The starting design is a nanobody (VHH) that meets its target, a BolA-like protein from Saccharomycetales, with all three binding loops, CDR1, CDR2 and CDR3. Every structure and binding effect described here is inferred by computation, not observed in an experiment.

Target sequence: MWKIAIRRYTTLGLDPAEKHIYDKLQKALDPKSLFVKDVSGGCGSMYAINIESKAFNGINVVKQHRLVNSILKDEISKWHGLQLVTKPVKD

Starting nanobody: QVQLQESGGGLVQAGGSLRLSCAASGSISHILRTDWDRQAPGKQRELVATITLAGRTTYADSVKGRFTISRDNAKNTVYLQMNSLKPEDTAVYYCNALIIPDDGGERNYWGQGTQVTVSS

Computed backbone of the complex, before any changes:
């Protein structure tokens, strides 16, 4: 469950590369919730990212993903894969 | 290539109002965050107000209730409405923004500043 993983990782468990990605998204999108995990076994080549933000409100999922890809353009260019989930904030 | 330009500064009497503008120009994909800072002579630069892409606004305690930050996305312009101005608000006001240009990664950009002088 991503919520459980976010709670545990945001307090203790981010490696430097995960922290870089986390901090960049936090600054850019002010997310309500954010999860970042290297899912390549520590190699830094594949990430899972879940992000919920009001910045996604009113735009479709393709545009939501395009926004995240634009923020992480340099990082994603070096990765082999990305598992991305984006979610607008319901009021 | 991306540039920020402040405008709207000037001389105003205490109790008066000014509206500053921060216009972003160039090949811009997204403006993620815009801050207004100010620096009075002999003092450190102070964060005054912030607006983010998500719509969150924050203000320094010294200006809360008197200043309002807003934006017009169609014009790529952020405004600072300054009401009930005090001599202590005298400073050069700078905008800075975290911007994704069309052809690069995100970077901070700074304007050159606009002078605000509040006389008693």
């Amino acid at each position: 469950m991503w919520k459980i993983a976010i709670r545990r990782y945001t307090t203790l468990g981010l490696d430097p590369a995960e922290k870089h990605i986390y901090d960049k998204l936090q600054k850019a999108l002010d997310p309500k919730s954010l999860f970042v995990k290297d899912v390549s076994g520590g190699c830094g080549s594949m990430y899972a990212i879940n992000i919920e933000s009001k910045a996604f409100n009113g735009i479709n999922v393709v545009k939501q993903h395009r926004l995240v890809n634009s923020i992480l353009k340099d990082e994603i260019s070096k990765w082999h894969g990305l598992q991305l989930v984006t979610k607008p904030v319901k009021d | 290539q991306v540039q920020l330009q402040e405008s709207g500064g000037g001389l105003v009497q205490a109790g008066g109002s000014l509206r500053l503008s921060c216009a972003a120009s160039g090949s811009i994909s997204h403006i993620l965050r815009t801050d207004w800072d100010r620096q009075a002579p002999g003092k450190q630069r102070e964060l005054v107000a912030t607006i983010t892409l998500a719509g969150r606004t924050t203000y320094a305690d010294s200006v809360k209730g008197r200043f309002t930050i807003s934006r017009d996305n169609a014009k790529n312009t952020v405004y600072l409405q300054m009401n009930s101005l005090k001599p202590e608000d005298t400073a050069v006001y700078y905008c800075n923004a975290l911007i994704i240009p069309d052809d690069g990664g995100e970077r901070n950009y700074w304007g050159q500043g606009t002078q605000v002088t509040v006389s008693s």

Residues are numbered sequentially along each chain, not by an antibody scheme. In the binder's CDR1, His30 rests against target Leu67, and Leu32 against target Ala28 and Ile71. In CDR2, Thr52 hydrogen-bonds to target Asp30, a loop residue, and Arg56 forms a salt bridge with it. Binder Leu53 lies against target Ala55 and Leu67, and binder Ala54 against target Lys54. From CDR3, Ile100 meets Ser70 and Ile71 on a target helix.

The first round concerns Glu106 in the binder's CDR3, which only grazes target Lys24 and Ile71. Is tryptophan in place of Glu106 predicted to raise binding? It isn't; binding is about flat, and Glu106 stays. The tryptophan lies against target Lys24, Lys27 and Ala28, and binder Asp103 gains a backbone hydrogen bond to target Lys73. The added contact may merely offset the loss of a negative charge near lysines.

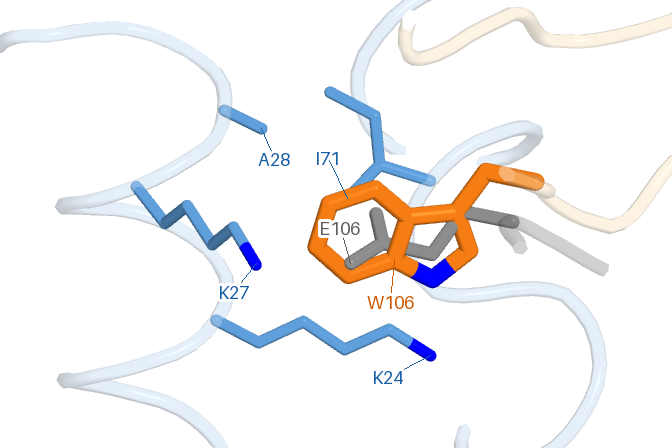
Tryptophan (orange) in place of binder Glu106 (gray), with target Lys24, Lys27, Ala28 and Ile71 (blue). These views use one predicted model apiece and draw its polar contacts as dashes; the description keeps to bonds found in a majority of the models.

Binder Leu98, in CDR3, makes only faint contact with target Lys27. Can aspartate in place of Leu98 be regarded as beneficial for engaging the target? Yes, it is predicted to be beneficial, and Asp98 joins the best design so far. Its contact with Lys27 is just as faint, so packing does not explain the gain. Longer-range attraction between the carboxylate and the lysine is one possibility.

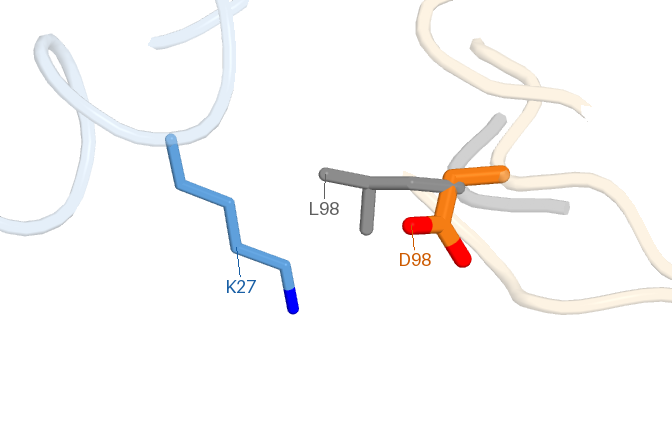
Aspartate in place of binder Leu98, with target Lys27.

In the best design so far, Ala54 of CDR2 sits against target Asp30. How would glutamate in place of Ala54 change the interaction? It would greatly weaken it, by prediction, so alanine stays. The nanobody can no longer be placed reliably on the target. The longer side chain probably lacks room, and its negative charge may also repel Asp30.

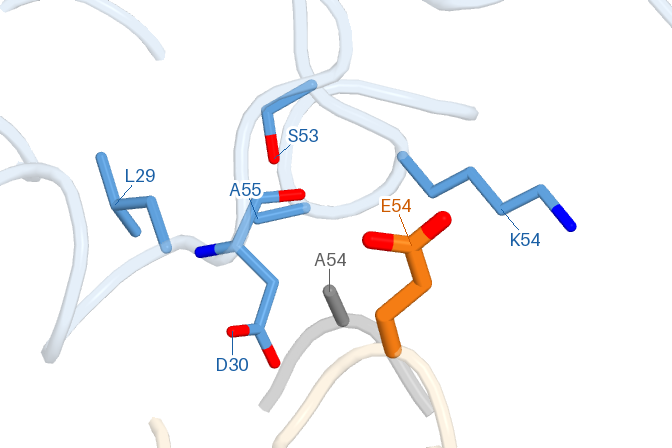
Glutamate in place of binder Ala54, with target Asp30, Lys54 and Ala55.

Binder Leu32, in CDR1, makes a hydrophobic contact with target Ile71. Does phenylalanine in place of Leu32 raise predicted binding? It doesn't; it lowers it sharply, and the replacement is dropped. No trustworthy arrangement of the complex emerges. Both side chains are nonpolar, so the likely trouble is the size and rigidity of the ring.

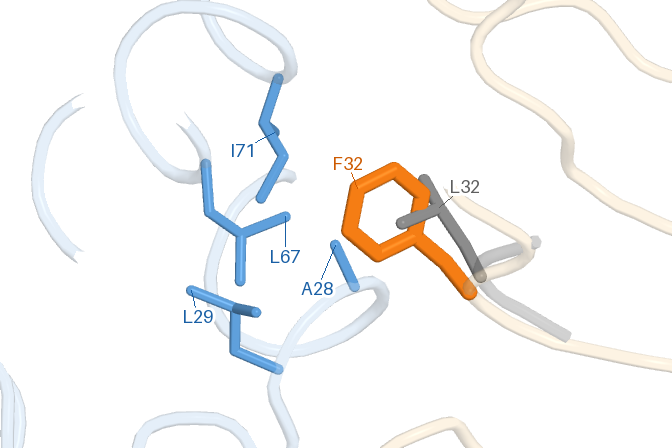
Phenylalanine in place of binder Leu32, with target Ala28, Leu29, Leu67 and Ile71.

In the binder's CDR3, Ile100 rests on target Ser70 and Ile71, while Gly105 brushes target Lys73. Can arginine in place of Ile100, together with tryptophan in place of Gly105, be considered beneficial? No, the pair is predicted to be highly detrimental, and neither is kept. The binding position becomes uncertain. Arginine may spoil a largely nonpolar contact, or tryptophan may crowd the loop, but this round cannot separate the two.

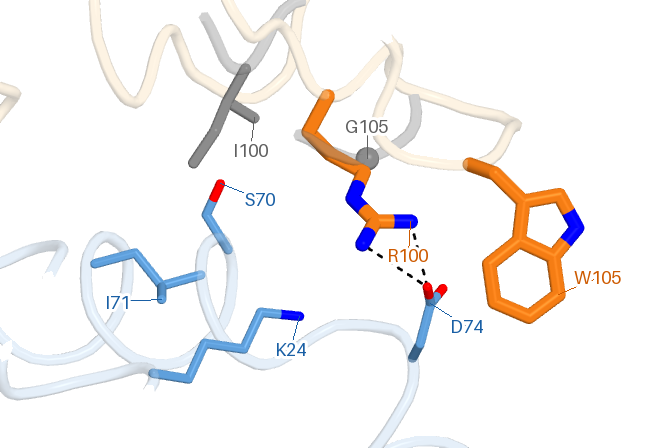
Arginine and tryptophan in place of binder Ile100 and Gly105, with target Lys24, Ser70, Ile71 and Asp74.

Binder Leu53, in CDR2, nestles against the target's helical residues Ala55 and Leu67. What would phenylalanine in place of Leu53 do to the interaction? It would be expected to weaken it severely, and leucine remains. There is no dependable complex to inspect, but a plausible reading is that this hydrophobic patch has too little space for an aromatic ring.

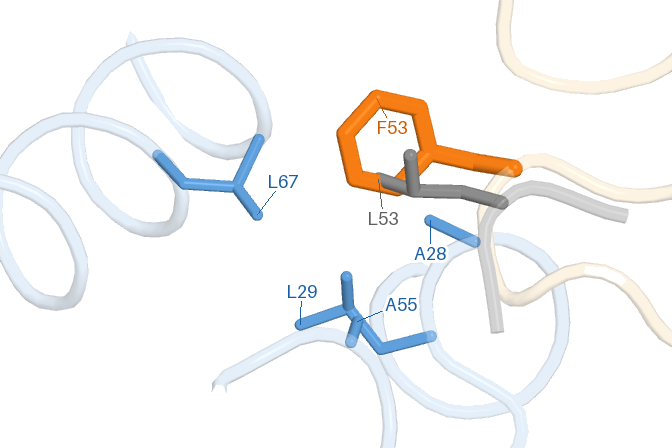
Phenylalanine in place of binder Leu53, with target Ala28, Leu29, Ala55 and Leu67.

Gly104 and Gly105 of the binder's CDR3 both skim target Lys73. Do aspartate in place of Gly104 and asparagine in place of Gly105 raise computed binding? They do, and both are carried forward. Each new residue touches Lys73 only lightly, Asn105 also just reaches target Asp74, and binder Arg56 loses its packing against target Asp30. Such light contacts explain little. A negative charge near the lysine may help, as may a less floppy loop, but neither replacement can take the credit from this round alone.

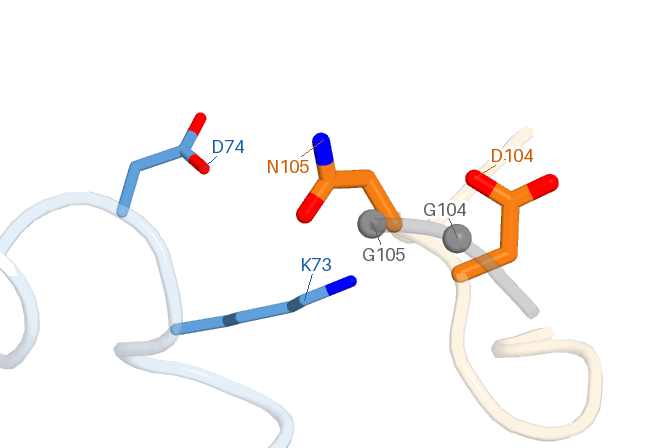
Aspartate and asparagine in place of binder Gly104 and Gly105, with target Lys73 and Asp74.

Binder Asn105 now lies at the edge of contact with target Lys73 and Asp74. Is glycine in place of Asn105 beneficial for engagement? No, it is detrimental in the prediction, so Asn105 stays. The glycine grazes target Ser70 and Lys73, and binder Ile100 comes away from target Ile71. Since binder Asp104 is present in both designs, the asparagine appears to make its own contribution, perhaps by steadying CDR3.

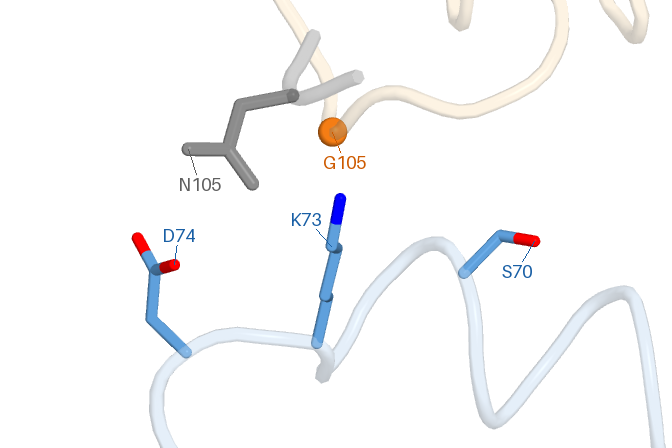
Glycine in place of binder Asn105, with target Ser70, Lys73 and Asp74.

At this stage, Ala54 in the binder's CDR2 is tucked against target Asp30, Lys54 and Ala55. How would phenylalanine in place of Ala54 alter the interaction? It would weaken the modelled interaction drastically, and it is discarded. The nanobody finds no convincing position. An uncharged residue now fares poorly, as glutamate does, which points to bulk as the shared problem.

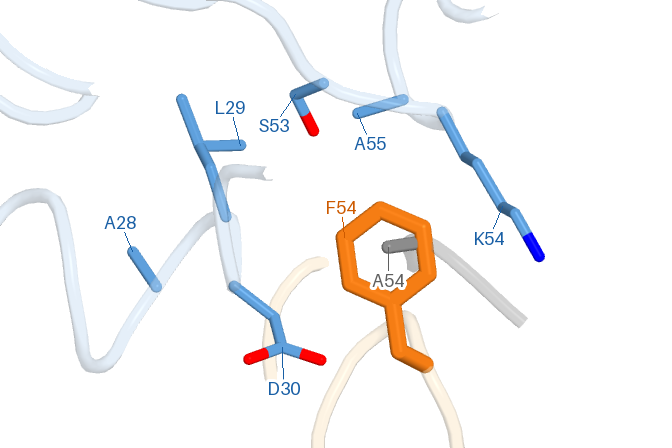
Phenylalanine in place of binder Ala54, with target Asp30, Lys54 and Ala55.

Binder His30, in CDR1, leans on target Leu67. Is leucine in place of His30 expected to raise binding? It isn't; predicted binding falls steeply, and histidine is retained. No reliable bound structure results. Pairing one leucine with another seems reasonable chemistry, but hydrophobicity alone is apparently not enough, and the branched side chain may fit this surface poorly.

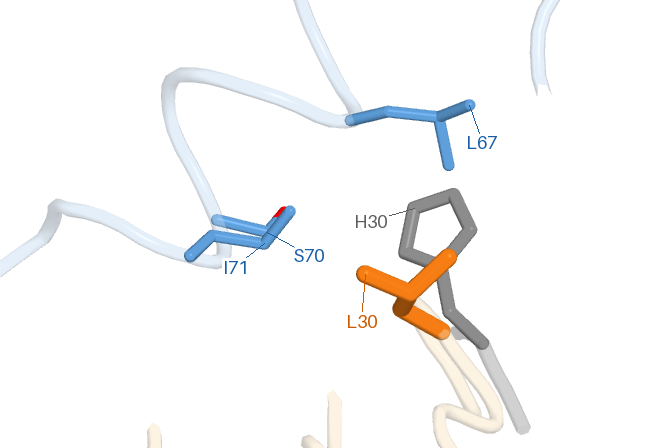
Leucine in place of binder His30, with target Leu67, Ser70 and Ile71.

Ile100 in the binder's CDR3 still lies against target Ser70 and Ile71. Can tyrosine in place of Ile100 be counted as beneficial? No, it is computed to be strongly detrimental, and isoleucine stays. The placement of the nanobody is too uncertain to show new contacts. Tyrosine's long ring and polar tip probably cannot sit against the helix as compact isoleucine does.

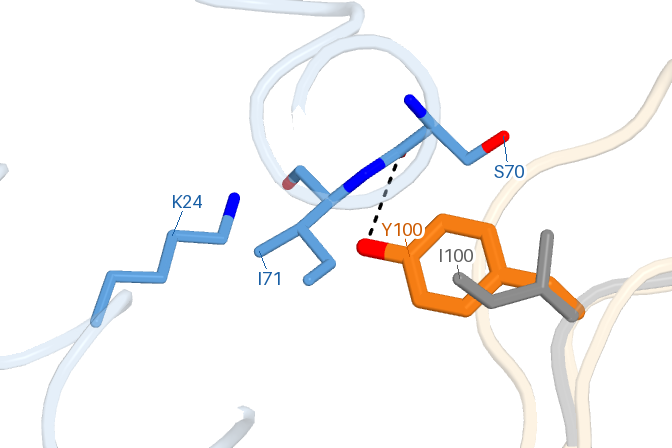
Tyrosine in place of binder Ile100, with target Lys24, Ser70 and Ile71.

This round returns to binder His30 and its contact with target Leu67. How would phenylalanine in place of His30 change the interaction? It would strengthen it, according to the prediction, and Phe30 enters the best design so far. The ring keeps Leu67 and also meets target Lys63 and Arg66, although binder Ile100 loses contact with target Ile71. Taken with the leucine result, this suggests that the site suits a flat ring, and that a nonpolar one lies better along the hydrocarbon stems of lysine and arginine.

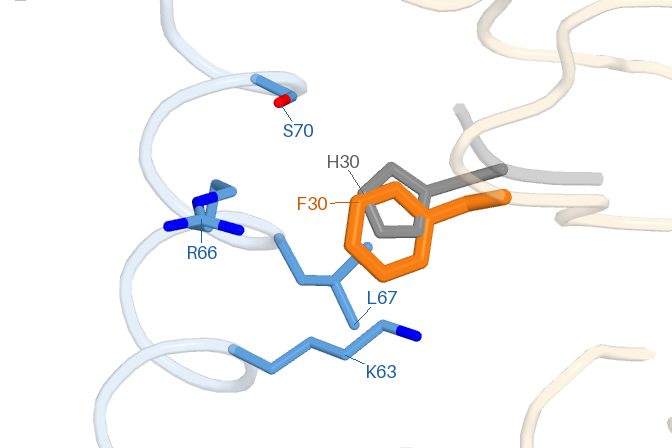
Phenylalanine in place of binder His30, with target Lys63, Arg66, Leu67 and Ser70.

Leu53 in the binder's CDR2 continues to touch target Ala55 and Leu67. Does isoleucine in place of Leu53 raise modelled binding? It doesn't; binding is roughly level, so leucine is kept. Isoleucine reaches the same partners, while binder Thr52 and Ala54 lose their contacts with target Asp30, including the threonine's hydrogen bond. Matching leucine's size probably explains why it is tolerated where phenylalanine is not.

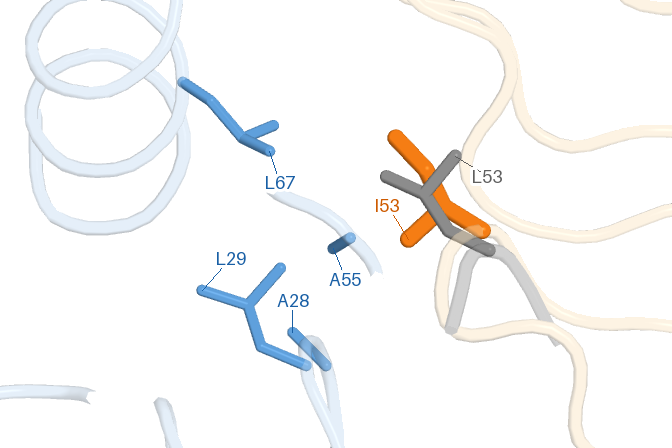
Isoleucine in place of binder Leu53, with target Ala28, Leu29, Ala55 and Leu67.

Binder Ala54 currently presses against target Asp30 and Lys54. Can tyrosine in place of Ala54 be seen as beneficial for engagement? No, the predicted effect is very harmful, and alanine remains. The complex has no well-defined arrangement. Tyrosine's hydroxyl could in principle form a hydrogen bond, but that is unlikely to help if the ring has nowhere to go.

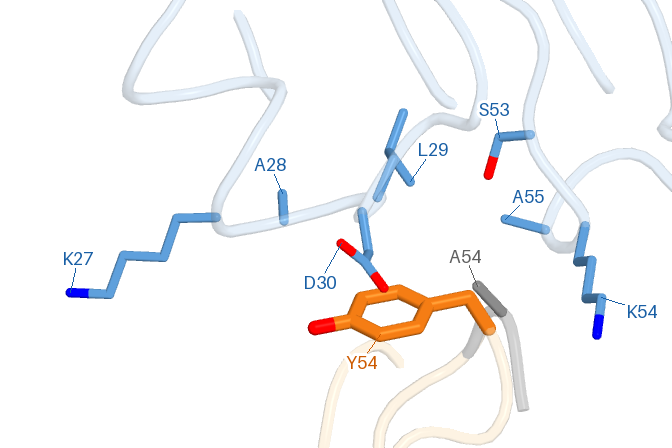
Tyrosine in place of binder Ala54, with target Asp30, Lys54 and Ala55.

Binder Ile100 now rests on target Ser70. What effect would threonine in place of Ile100 have on the interaction? It would be expected to weaken it greatly, and it is not adopted. Threonine makes only glancing contact with Ser70. It branches like isoleucine but is smaller and polar, so, given the tyrosine result, this position seems to need a nonpolar side chain of intermediate size.

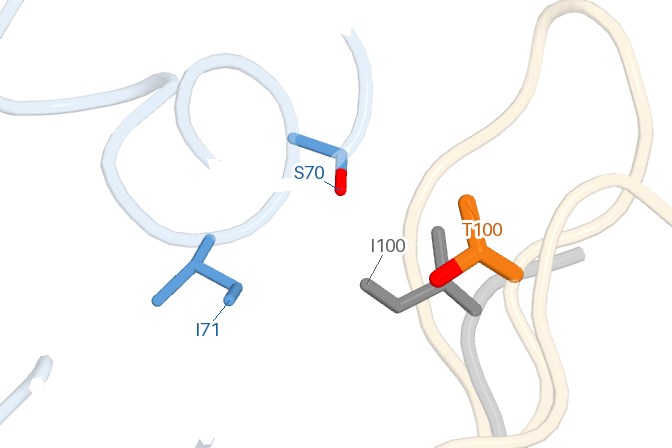
Threonine in place of binder Ile100, with target Ser70 and Ile71.

Thr52 in the binder's CDR2 sits against target Asp30 and hydrogen-bonds to it. Does histidine in place of Thr52 raise predicted binding? It doesn't; binding hardly moves, and threonine stays. Histidine only brushes Asp30, without the hydrogen bond, and binder Ala54 also loses its contact there. That bond therefore seems to contribute less than its presence in the structure might suggest.

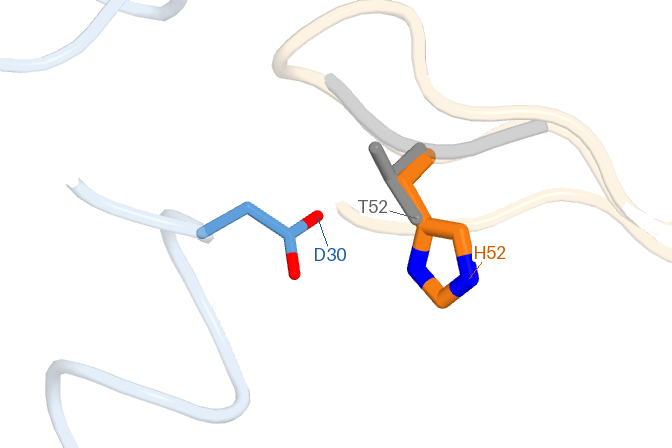
Histidine in place of binder Thr52, with target Asp30.

In the best design so far, Ala54 still contacts target Asp30 and Lys54. Is glutamine in place of Ala54 beneficial for engaging the target? No, it is predicted to be severely detrimental, and it is set aside. Again the nanobody cannot be placed with confidence. Glutamine is neutral and flexible, so size is the simplest explanation covering every replacement tried here.

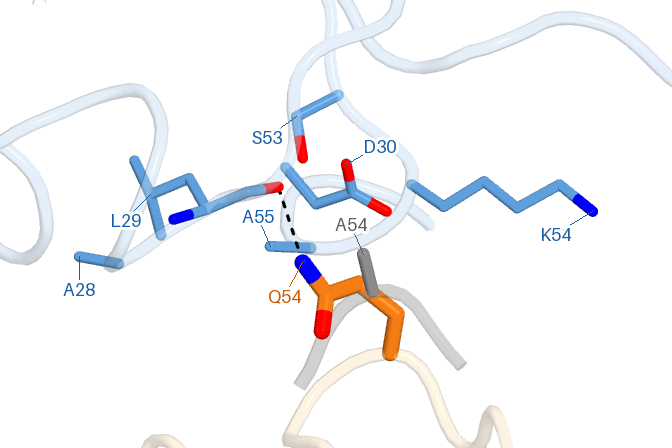
Glutamine in place of binder Ala54, with target Asp30, Lys54 and Ala55.

Pro101 in the binder's CDR3 has no consistent contact with the target. How would glycine in place of Pro101 change the interaction? It would strengthen the computed interaction, and Gly101 is kept. Glycine itself scarcely reaches target Arg66, but that arginine gains a hydrogen bond with binder Ser29, a backbone hydrogen bond with binder Asp102 and a salt bridge with binder Asp104. Removing proline's backbone constraint probably lets the loop settle around it.

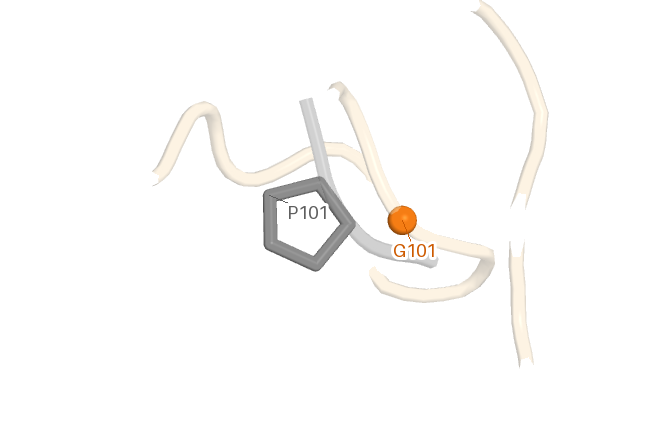
Glycine in place of binder Pro101, with no target residue near enough to be drawn.

The best design overall carries Phe30, Asp98, Gly101, Asp104 and Asn105. It is predicted to bind far better than the starting nanobody, and its interface is modelled with confidence.

Final nanobody: QVQLQESGGGLVQAGGSLRLSCAASGSISFILRTDWDRQAPGKQRELVATITLAGRTTYADSVKGRFTISRDNAKNTVYLQMNSLKPEDTAVYYCNADIIGDDDNERNYWGQGTQVTVSS

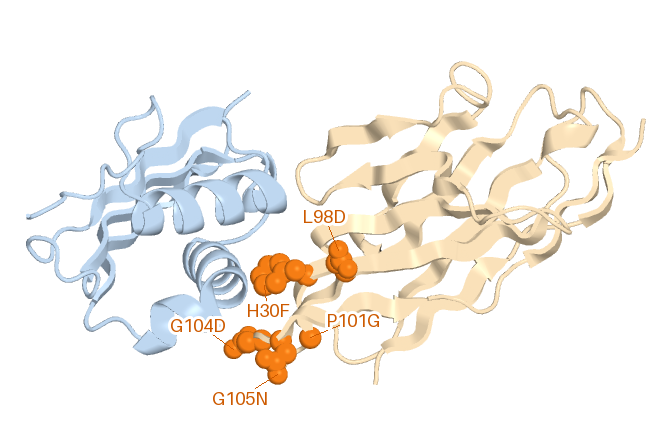
The whole final complex, with the target pale blue, the binder pale orange and the side chains that differ from the start as orange spheres.

Against this target, the predictions favor closely fitted nonpolar side chains along the helical surface from target Lys63 to Ile71. They prefer an aromatic ring at binder position 30, against target Lys63 and Leu67, and leucine or isoleucine at binder position 53, against target Ala55 and Leu67. They also favor keeping binder Ile100 against target Ser70, and the small binder Ala54 beside target Asp30. Binder Arg56 keeps its salt bridge with that aspartate, though no replacement tests its worth.

Around this core, the predictions favor an acidic, polar CDR3, with aspartate at position 98 and glycine at 101. In the final model, binder Ser29, Asp102 and Asp104 converge on target Arg66. Asp104 also hydrogen-bonds to target Ser70, and binder Asp103 and Asn105 do so to target Lys73.

The same predictions argue against bulkier residues at binder position 54, phenylalanine at 32 or 53, leucine at 30, tyrosine or threonine at 100, and a return to glycine at 105. Binder positions 52 and 106 appear more forgiving, on the evidence of one replacement each.